# A nanobody against a single-stranded DNA-binding protein

The surface this nanobody covers is a helix and a neighbouring strand on a single-stranded DNA-binding protein from Acidimicrobiaceae. The helix displays polar, charged and aromatic side chains, while the strand offers an edge of backbone available for hydrogen bonding. All structures and effects on binding described here come from computation, and none has been measured.

Target sequence: MRSNTTTTMTAAMAASRQSRGESVNQVTLIGRLISSPDLRETPSGKHVTTVRIAVQAGYHSGFFDVVLWGQAAEFATRYLTKGRLVYVAGRLNSRQWHATDASTRRTVEIVANRLQALSRKSAPAAPAA

Starting nanobody: QVQLQESGGGLVQAGGSLRLSCAASGNNISTWTVGWYRQAPGKEREFVAGIAGGFIAYADSVKGRFTISRDNAKNTVYLQMNSLKPEDTAVYYCAAYKSGSKREYWGQGTQVTVSS

In silico complex, binder last:
């Protein structure tokens, strides 16, 4: 009866892939943080941080906002600082918002599911011993 | 409450390899952030590598040479150290941080000595 166990796991994996695989939304970037993360808490109590990365494009840089949620936000706040070179993988998220001049604006951000930081050499503050 | 124990340190020639282990007891740390730090004599403790799920960070001085990994079945985090240099000589510490908590848990440290 091993086929039932294998089929169940395969069906669960297929259902997960179908939910994500009806579209493809993947982004991978390498760039430098132009700001240090600042941990925020949403009204619902979830931790979040947004960092902006500069990605070199010839003589100009493109700037992309990277959103990190929960444990990822806490990780980034602990280990990332302005100037760090980072590899980021995630998905694009398109948001609308209203500017103070009443215009509708659109922002594209990356929601990260993977990040690998090239380090800063600063020591952590704790513990002092 | 969790206790962390580092192991795997020792004396090794330059260019050699060591694998450090940070074994946790008293609580499961599979969903925690774990970091490796090191302190050479007369220097401040410095960050080496960190892991939280799919999120990994390395210090510049070790990138490409060190790899952090996690075995949740053994409740253990590893630091594979390759191409070791005398500059890597230090006491290595692991630290663990539960999400949403300000509490930090530290191990006692393990000595790594790299001879030329």
């Amino acid at each position: 009866m091993r086929s039932n166990t294998t089929t169940t796991m395969t069906a669960a994996m297929a259902a997960s892939r179908q939910s994500r695989g009806e579209s493809v939304n993947q982004v991978t970037l390498i760039g430098r943080l132009i700001s240090s993360p600042d941990l925020r808490e949403t009204p619902s109590g979830k931790h979040v941080t947004t960092v902006r990365i500069a990605v070199q494009a010839g003589y100009h840089s493109g700037f992309f906002d990277v959103v990190l949620w929960g444990q990822a936000a806490e990780f980034a706040t602990r280990y990332l600082t302005k100037g760090r070179l980072v590899y980021v993988a995630g998905r694009l998220n398109s948001r609308q918002w209203h500017a103070t001049d009443a215009s509708t604006r659109r922002t594209v951000e990356i929601v990260a599911n993977r990040l690998q930081a090239l380090s800063r050499k600063s020591a952590p503050a704790a513990p002092a011993a | 409450q969790v206790q962390l124990q580092e192991s795997g340190g020792g004396l090794v020639q330059a260019g050699g390899s060591l694998r450090l282990s940070c074994a946790a007891s008293g609580n499961n740390i599979s969903t925690w952030t774990v970091g490796w730090y090191r302190q050479a004599p007369g220097k401040e403790r410095e960050f080496v590598a960190g892991i939280a799920g799919g999120f990994i960070a390395y210090a510049d001085s070790v990138k490409g040479r060190f790899t952090i990994s996690r075995d949740n079945a053994k409740n253990t985090v590893y630091l594979q150290m390759n191409s070791l240099k005398p500059e890597d000589t230090a006491v290595y510490y692991c630290a663990a941080y539960k999400s949403g908590s300000k509490r930090e848990y530290w191990g006692q440290g393990t000595q790594v000595t790299v001879s030329s």

Residues are numbered sequentially along each chain, without an antibody numbering scheme. The target's helix includes Gln71, Ala72, Glu74, Phe75, Arg78 and Tyr79, and its strand runs from Asn113 to Ala117. Every substitution is in the nanobody, and each design is compared with the parent sequence, the best one up to that point.

## CDR3 and the helix

The first design combines Tyr97Gln and Ser99Arg. In the parent sequence, Tyr97 rests against the target's Arg78, and Ser99 hydrogen-bonds to its Glu74. Predicted affinity falls sharply, and no reliable binding pose emerges. Arginine might seem a natural partner for glutamate, but its bulk, or the loss of the ring beside Arg78, may outweigh that attraction.

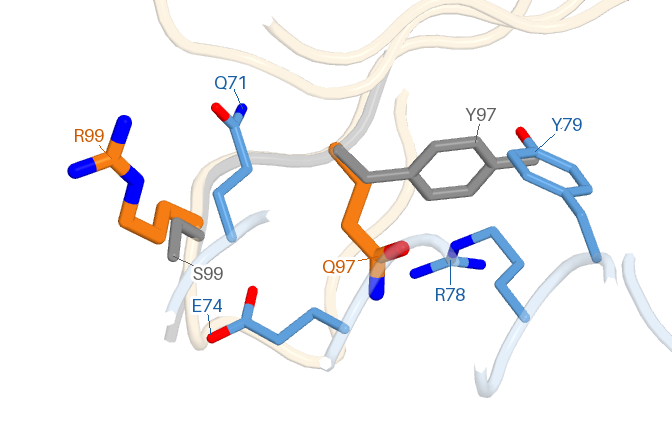
Tyr97Gln and Ser99Arg overlaid on the parent's pose near Glu74 and Arg78, with old side chains gray, new ones orange and target residues blue. Dashes in these pictures mark polar contacts in a single prediction; the text counts only contacts that most of the models share.

## CDR2 between helix and strand

Trp32Tyr alters a residue that only grazes the target's Gln71, and Gly54Asp alters one whose backbone pairs with the target's Leu115. The result is a large fall in predicted affinity. With no dependable pose, the cause is unclear, though either change could disturb the shape of its loop.

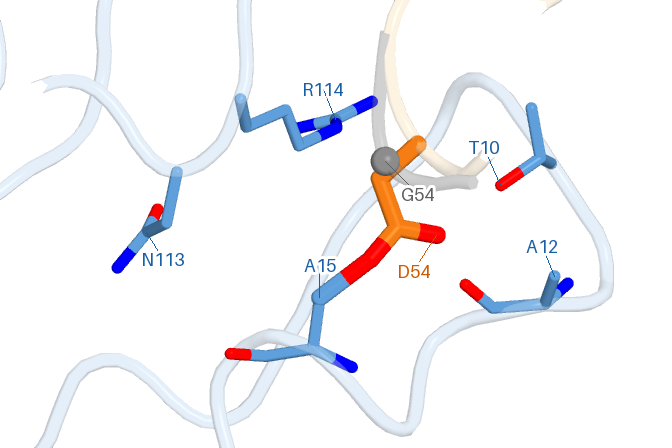
Gly54Asp near the target's Asn113 and Arg114.

Gly54Asn revisits that backbone-pairing position, together with Phe55Leu. The Phe55 ring sits among the target's Leu68, Ala72, Phe75 and residues 112 to 115. Predicted affinity rises, and this becomes the parent sequence. In a shifted pose, Asn54 lies against Arg114, Leu55 covers a smaller patch, and the binder's Thr33 gains a hydrogen bond to Gln71. The benefit may come from this repositioning.

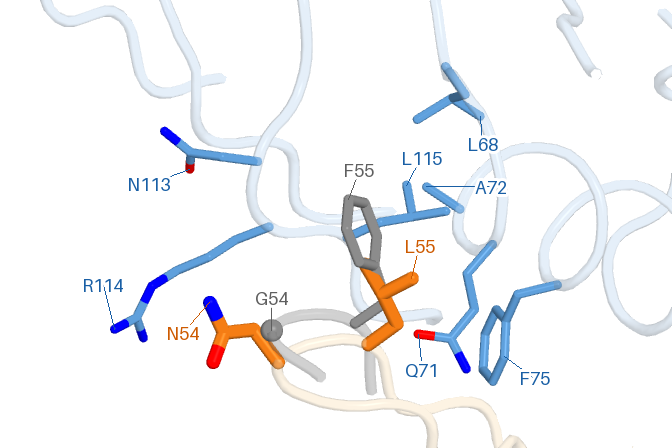
Gly54Asn and Phe55Leu among the target's Ala72, Phe75, Arg114 and Leu115.

Next come Leu55Phe, where leucine touches the target's Ala72, Phe75, Arg114 and Leu115, and Tyr97Phe, which removes the hydroxyl from the ring on Arg78. Again predicted affinity rises, so both are kept. The pose shifts, Phe55 recovers its broad patch, and Phe97 stays on Arg78. The binder's Asn54 now hydrogen-bonds to the backbone of Asn113 and Leu115, while its Ile56 meets Gln116. A closer fit along the strand plausibly helps.

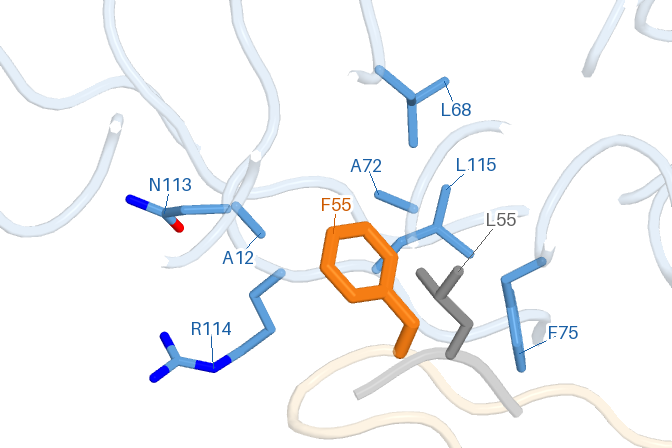
Leu55Phe beside the target's Leu68, Ala72, Phe75 and Leu115.

Tyr58Ala trims a residue whose backbone hydrogen-bonds to the target's Arg84, and Phe97Tyr returns the hydroxyl to the ring against Arg78. The pair raises predicted affinity and is carried forward. Both contacts persist, so they do not explain the gain, although the Arg84 bond evidently needs no tyrosine at 58.

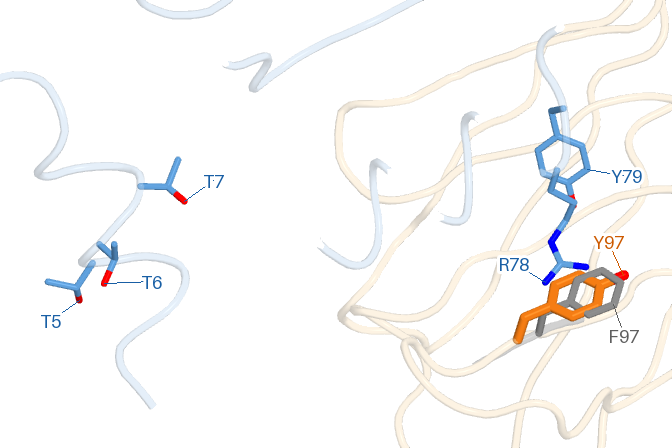
Phe97Tyr next to the target's Arg78 and Tyr79.

Ala52Gly, Gly53Lys, Phe55Leu and Ile56Tyr then rework CDR2. Beforehand, Ala52 rests on the target's Gln71 and Phe75, Gly53 brushes Gln71, and Phe55 lies between helix and strand. Ile56 touches Gln116 and pairs its backbone with Leu115 and Ala117. Predicted affinity rises, and all four enter the parent sequence.

Gly52 makes only light contact, Lys53 forms a backbone hydrogen bond to Gln71, and Leu55 nestles against Gln71, Ala72, Phe75 and Leu115. Tyr56 preserves the strand pairing. The binder's Thr33 and Tyr37 add packing on Phe75 and Tyr79 respectively, while its Lys63 leaves Leu118. Smaller side chains at 52 and 55 may let the helix settle closer, but no single substitution can take the credit.

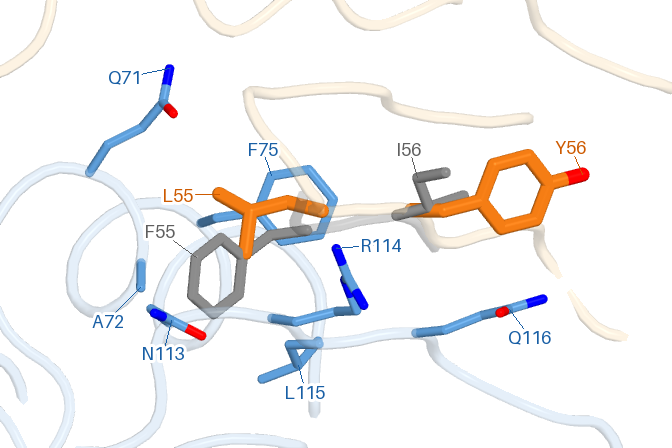
Phe55Leu and Ile56Tyr with the target's Ala72, Phe75, Leu115 and Gln116.

## Around Phe75, Arg78 and Tyr79

Another design brings together Ile51Leu, Lys53Asn, Asn54Ser and Tyr97Leu. The original residues respectively skim the target's Phe75, bond to Gln71, lie along Arg114 and Leu115, and rest on Arg78. Predicted affinity falls. The CDR2 contacts survive, but Leu97 hardly reaches Arg78, which instead engages the binder's Tyr37 and Glu104. Tyr37 also stops packing on Tyr79. Leucine is probably a poor stand-in for a flat ring beside arginine.

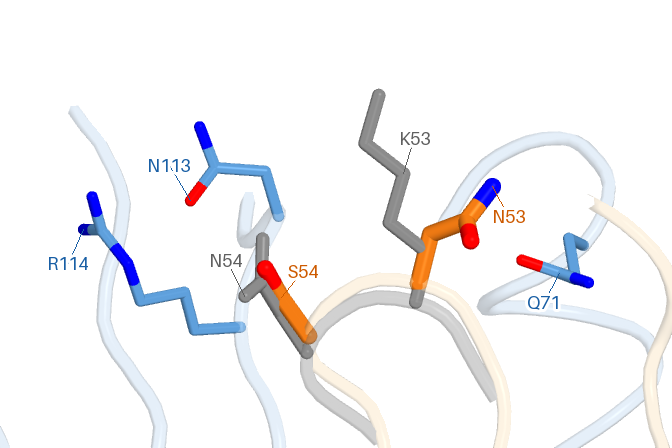
Lys53Asn and Asn54Ser near the target's Gln71, Asn113 and Arg114.

Gly35Met and Gly52Pro replace glycines in light contact with the target's helix. They come with Tyr56Gln, at the strand pairing, and Ser99Pro, which removes a hydrogen-bonding partner of Gln71 and Glu74. A steep fall in predicted affinity follows, with no convincing pose. Proline restricts the backbone and lacks an amide hydrogen, so either proline could distort its loop, and methionine may crowd Tyr79.

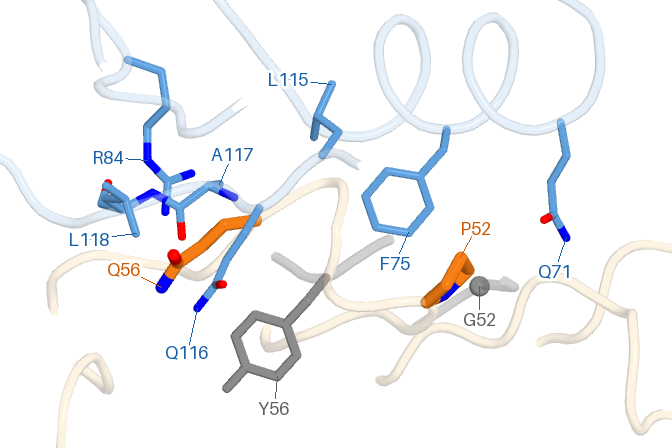
Gly52Pro and Tyr56Gln superimposed on the parent's pose near the target's Gln71, Phe75 and Gln116.

Ala59Leu changes a residue at the fringe of the target's Arg84, while Tyr97Asp puts an acid in place of the ring on Arg78. Here predicted affinity falls. Leu59 finds no stable partner. Asp97 forms a salt bridge with Arg78 but also approaches the negatively charged Glu74, and the binder's Thr33 and Tyr37 lose their packing on Tyr79. Repulsion and lost packing likely cost more than the bridge returns.

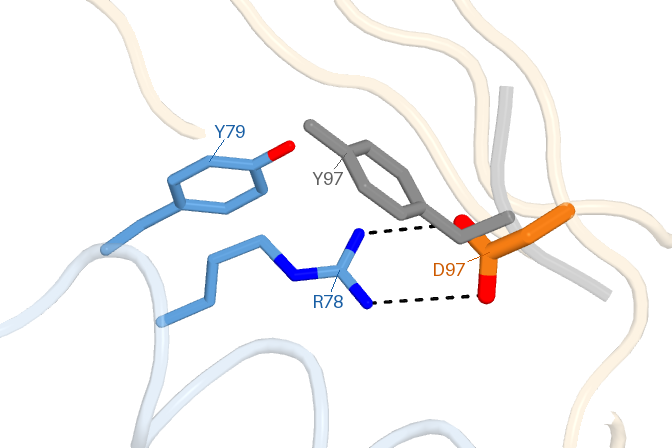
Tyr97Asp beside the target's Arg78 and Tyr79.

Gly50Ala adds a methyl group where glycine just reaches the target's Phe75 and Tyr79, and Ala58Leu enlarges the residue whose backbone bonds to Arg84. Predicted affinity drops a long way, and the pose becomes uncertain. Position 58 has already housed a larger tyrosine, which casts suspicion on crowding at 50, though the pair does not prove it.

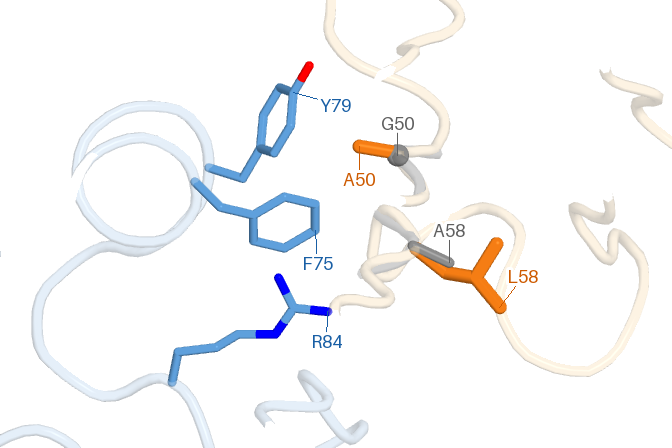
Gly50Ala and Ala58Leu laid onto the parent's pose with the target's Phe75, Tyr79 and Arg84.

## The strand edge

Trp32Ala removes a large ring in slight contact with the target's Gln71. Alongside it, Asn54Trp, Leu55Ile and Tyr56Leu replace the stretch that follows the strand from Arg114 to Ala117 and leans on the helix. Predicted affinity falls heavily, leaving no trustworthy pose. Trp32 may support CDR1 from within, or the new CDR2 side chains may fit badly, and this design cannot separate those possibilities.

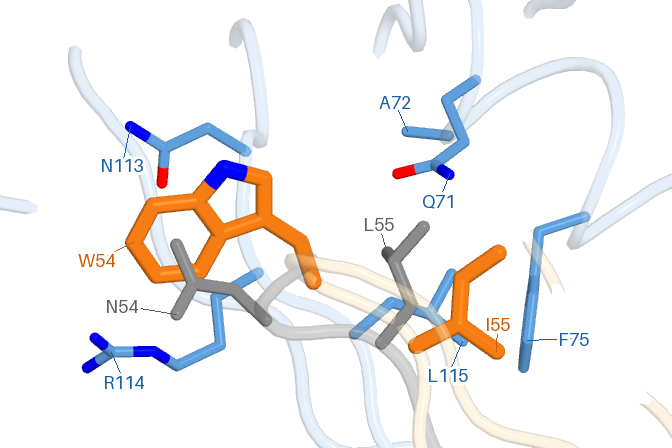
Asn54Trp and Leu55Ile overlaid on the parent's pose near the target's Phe75, Arg114 and Leu115.

Asn54Thr is paired with Gly100Lys. Asn54 lies on the target's Arg114 and pairs with Leu115, while the Gly100 backbone bonds to Glu74. The fall in predicted affinity is large. Thr54 bonds to the backbone of Asn113 but gives up both earlier contacts. Lys100 keeps the Glu74 bond and reaches the target's His47, yet the binder's Ser99 loses Gln71 and its Tyr37 no longer packs on Tyr79. The new contacts apparently fail to make up for loosening at both strand and helix.

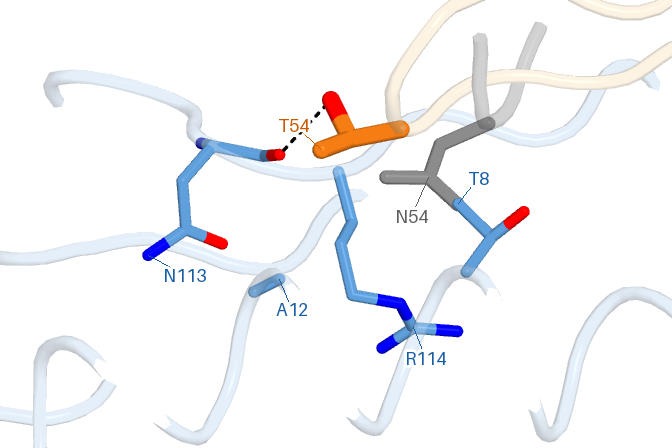
Asn54Thr beside the target's Asn113 and Arg114.

## The face of the helix

Thr33Leu replaces a residue that hydrogen-bonds to the target's Gln71 and touches Phe75 and Tyr79. Asn54Tyr accompanies it, at the contact with Arg114 and Leu115. This combination sends predicted affinity far down. Tyr54 retains the strand contacts, whereas Leu33 lies on Gln71, Glu74 and Phe75 without the hydrogen bond or the Tyr79 contact. The binder's Tyr37 also loses its packing on Tyr79, although its Glu104 gains a salt bridge to Arg78. The pattern suggests that a small hydroxyl-bearing side chain suits position 33.

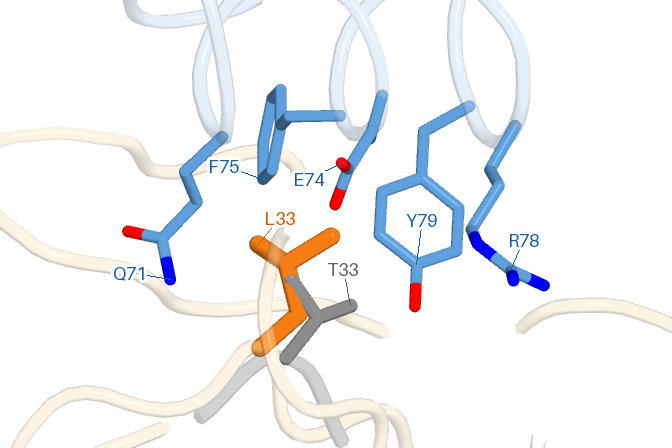
Thr33Leu against the target's Gln71, Glu74, Phe75 and Tyr79.

Thr31Ile and Gly100Gln alter residues that bond through their backbones to the target's Gln71 and Glu74, respectively. In the same design, Gly52Arg and Ala57Pro alter small residues facing Phe75. Predicted affinity falls steeply, with no well-defined pose. Arginine may be too large for its site, and proline could disrupt the neighbouring strand pairing.

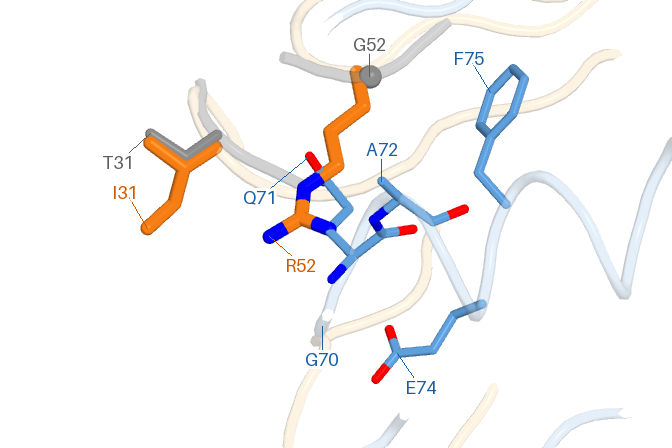
Thr31Ile and Gly52Arg placed on the parent's pose near the target's Gln71, Glu74 and Phe75.

Thr33Val swaps a hydroxyl for a methyl in the residue bonded to the target's Gln71, and Ala57Trp enlarges a side chain resting on Phe75. Predicted affinity ends up much lower, and no credible pose is found. Valine cannot make a side-chain hydrogen bond, and tryptophan may not fit where alanine already touches the helix.

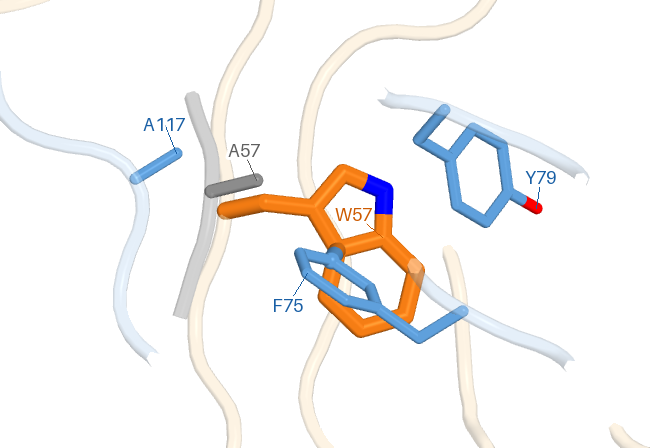
Ala57Trp near the target's Phe75, Tyr79 and Ala117.

Gly52Arg, at the light contact with the target's Gln71 and Phe75, is also tried with Tyr97His, at the contact with Arg78. Predicted affinity plunges, and the pose is unresolved. Crowding at 52 is again plausible, and histidine's smaller, more polar ring may cover Arg78 less well.

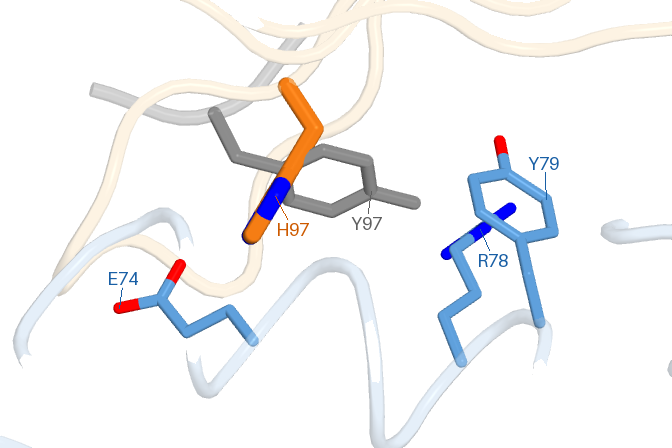
Tyr97His beside the target's Glu74, Arg78 and Tyr79.

## The whole interface

The best design is the one that introduces Ala52Gly, Gly53Lys, Phe55Leu and Ile56Tyr, on top of the inherited Gly54Asn and Tyr58Ala. Its predicted affinity is far above that of the starting nanobody, and its modelled interface is confident.

Final sequence: QVQLQESGGGLVQAGGSLRLSCAASGNNISTWTVGWYRQAPGKEREFVAGIGKNLYAAADSVKGRFTISRDNAKNTVYLQMNSLKPEDTAVYYCAAYKSGSKREYWGQGTQVTVSS

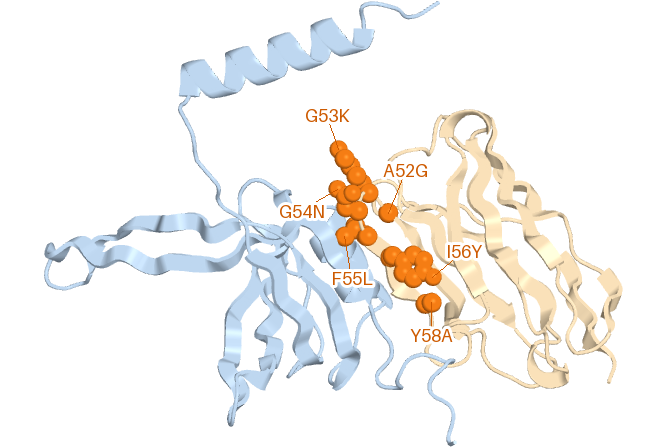
The final complex, with the target pale blue, the binder pale orange and side chains that differ from the start as orange spheres.

Because the substitutions come in groups, preferences at single positions remain inferences. Along the target's strand, the predictions favor backbone pairing from binder positions 54 and 56 to Leu115 and Ala117, with asparagine at 54 and a hydrophobic leucine or phenylalanine at 55, between strand and helix. Nearby, the backbone of the binder's Ala58 and the side chain of its Asp60 hold the target's Arg84.

On the helix, the predictions favor the small hydroxyl-bearing Thr33 and Ser99 for bonding to the target's Gln71 and Glu74, supported by the binder's backbone at 31, 53 and 100. They also favor the binder's Tyr37 and Phe47 against Tyr79, and tyrosine or phenylalanine at 97 against Arg78. They argue against bulk at binder positions 50, 52 and 57, prolines in the contacting loops, an acid close to Glu74, and salt bridges to Arg78 that come at the expense of packing on Tyr79.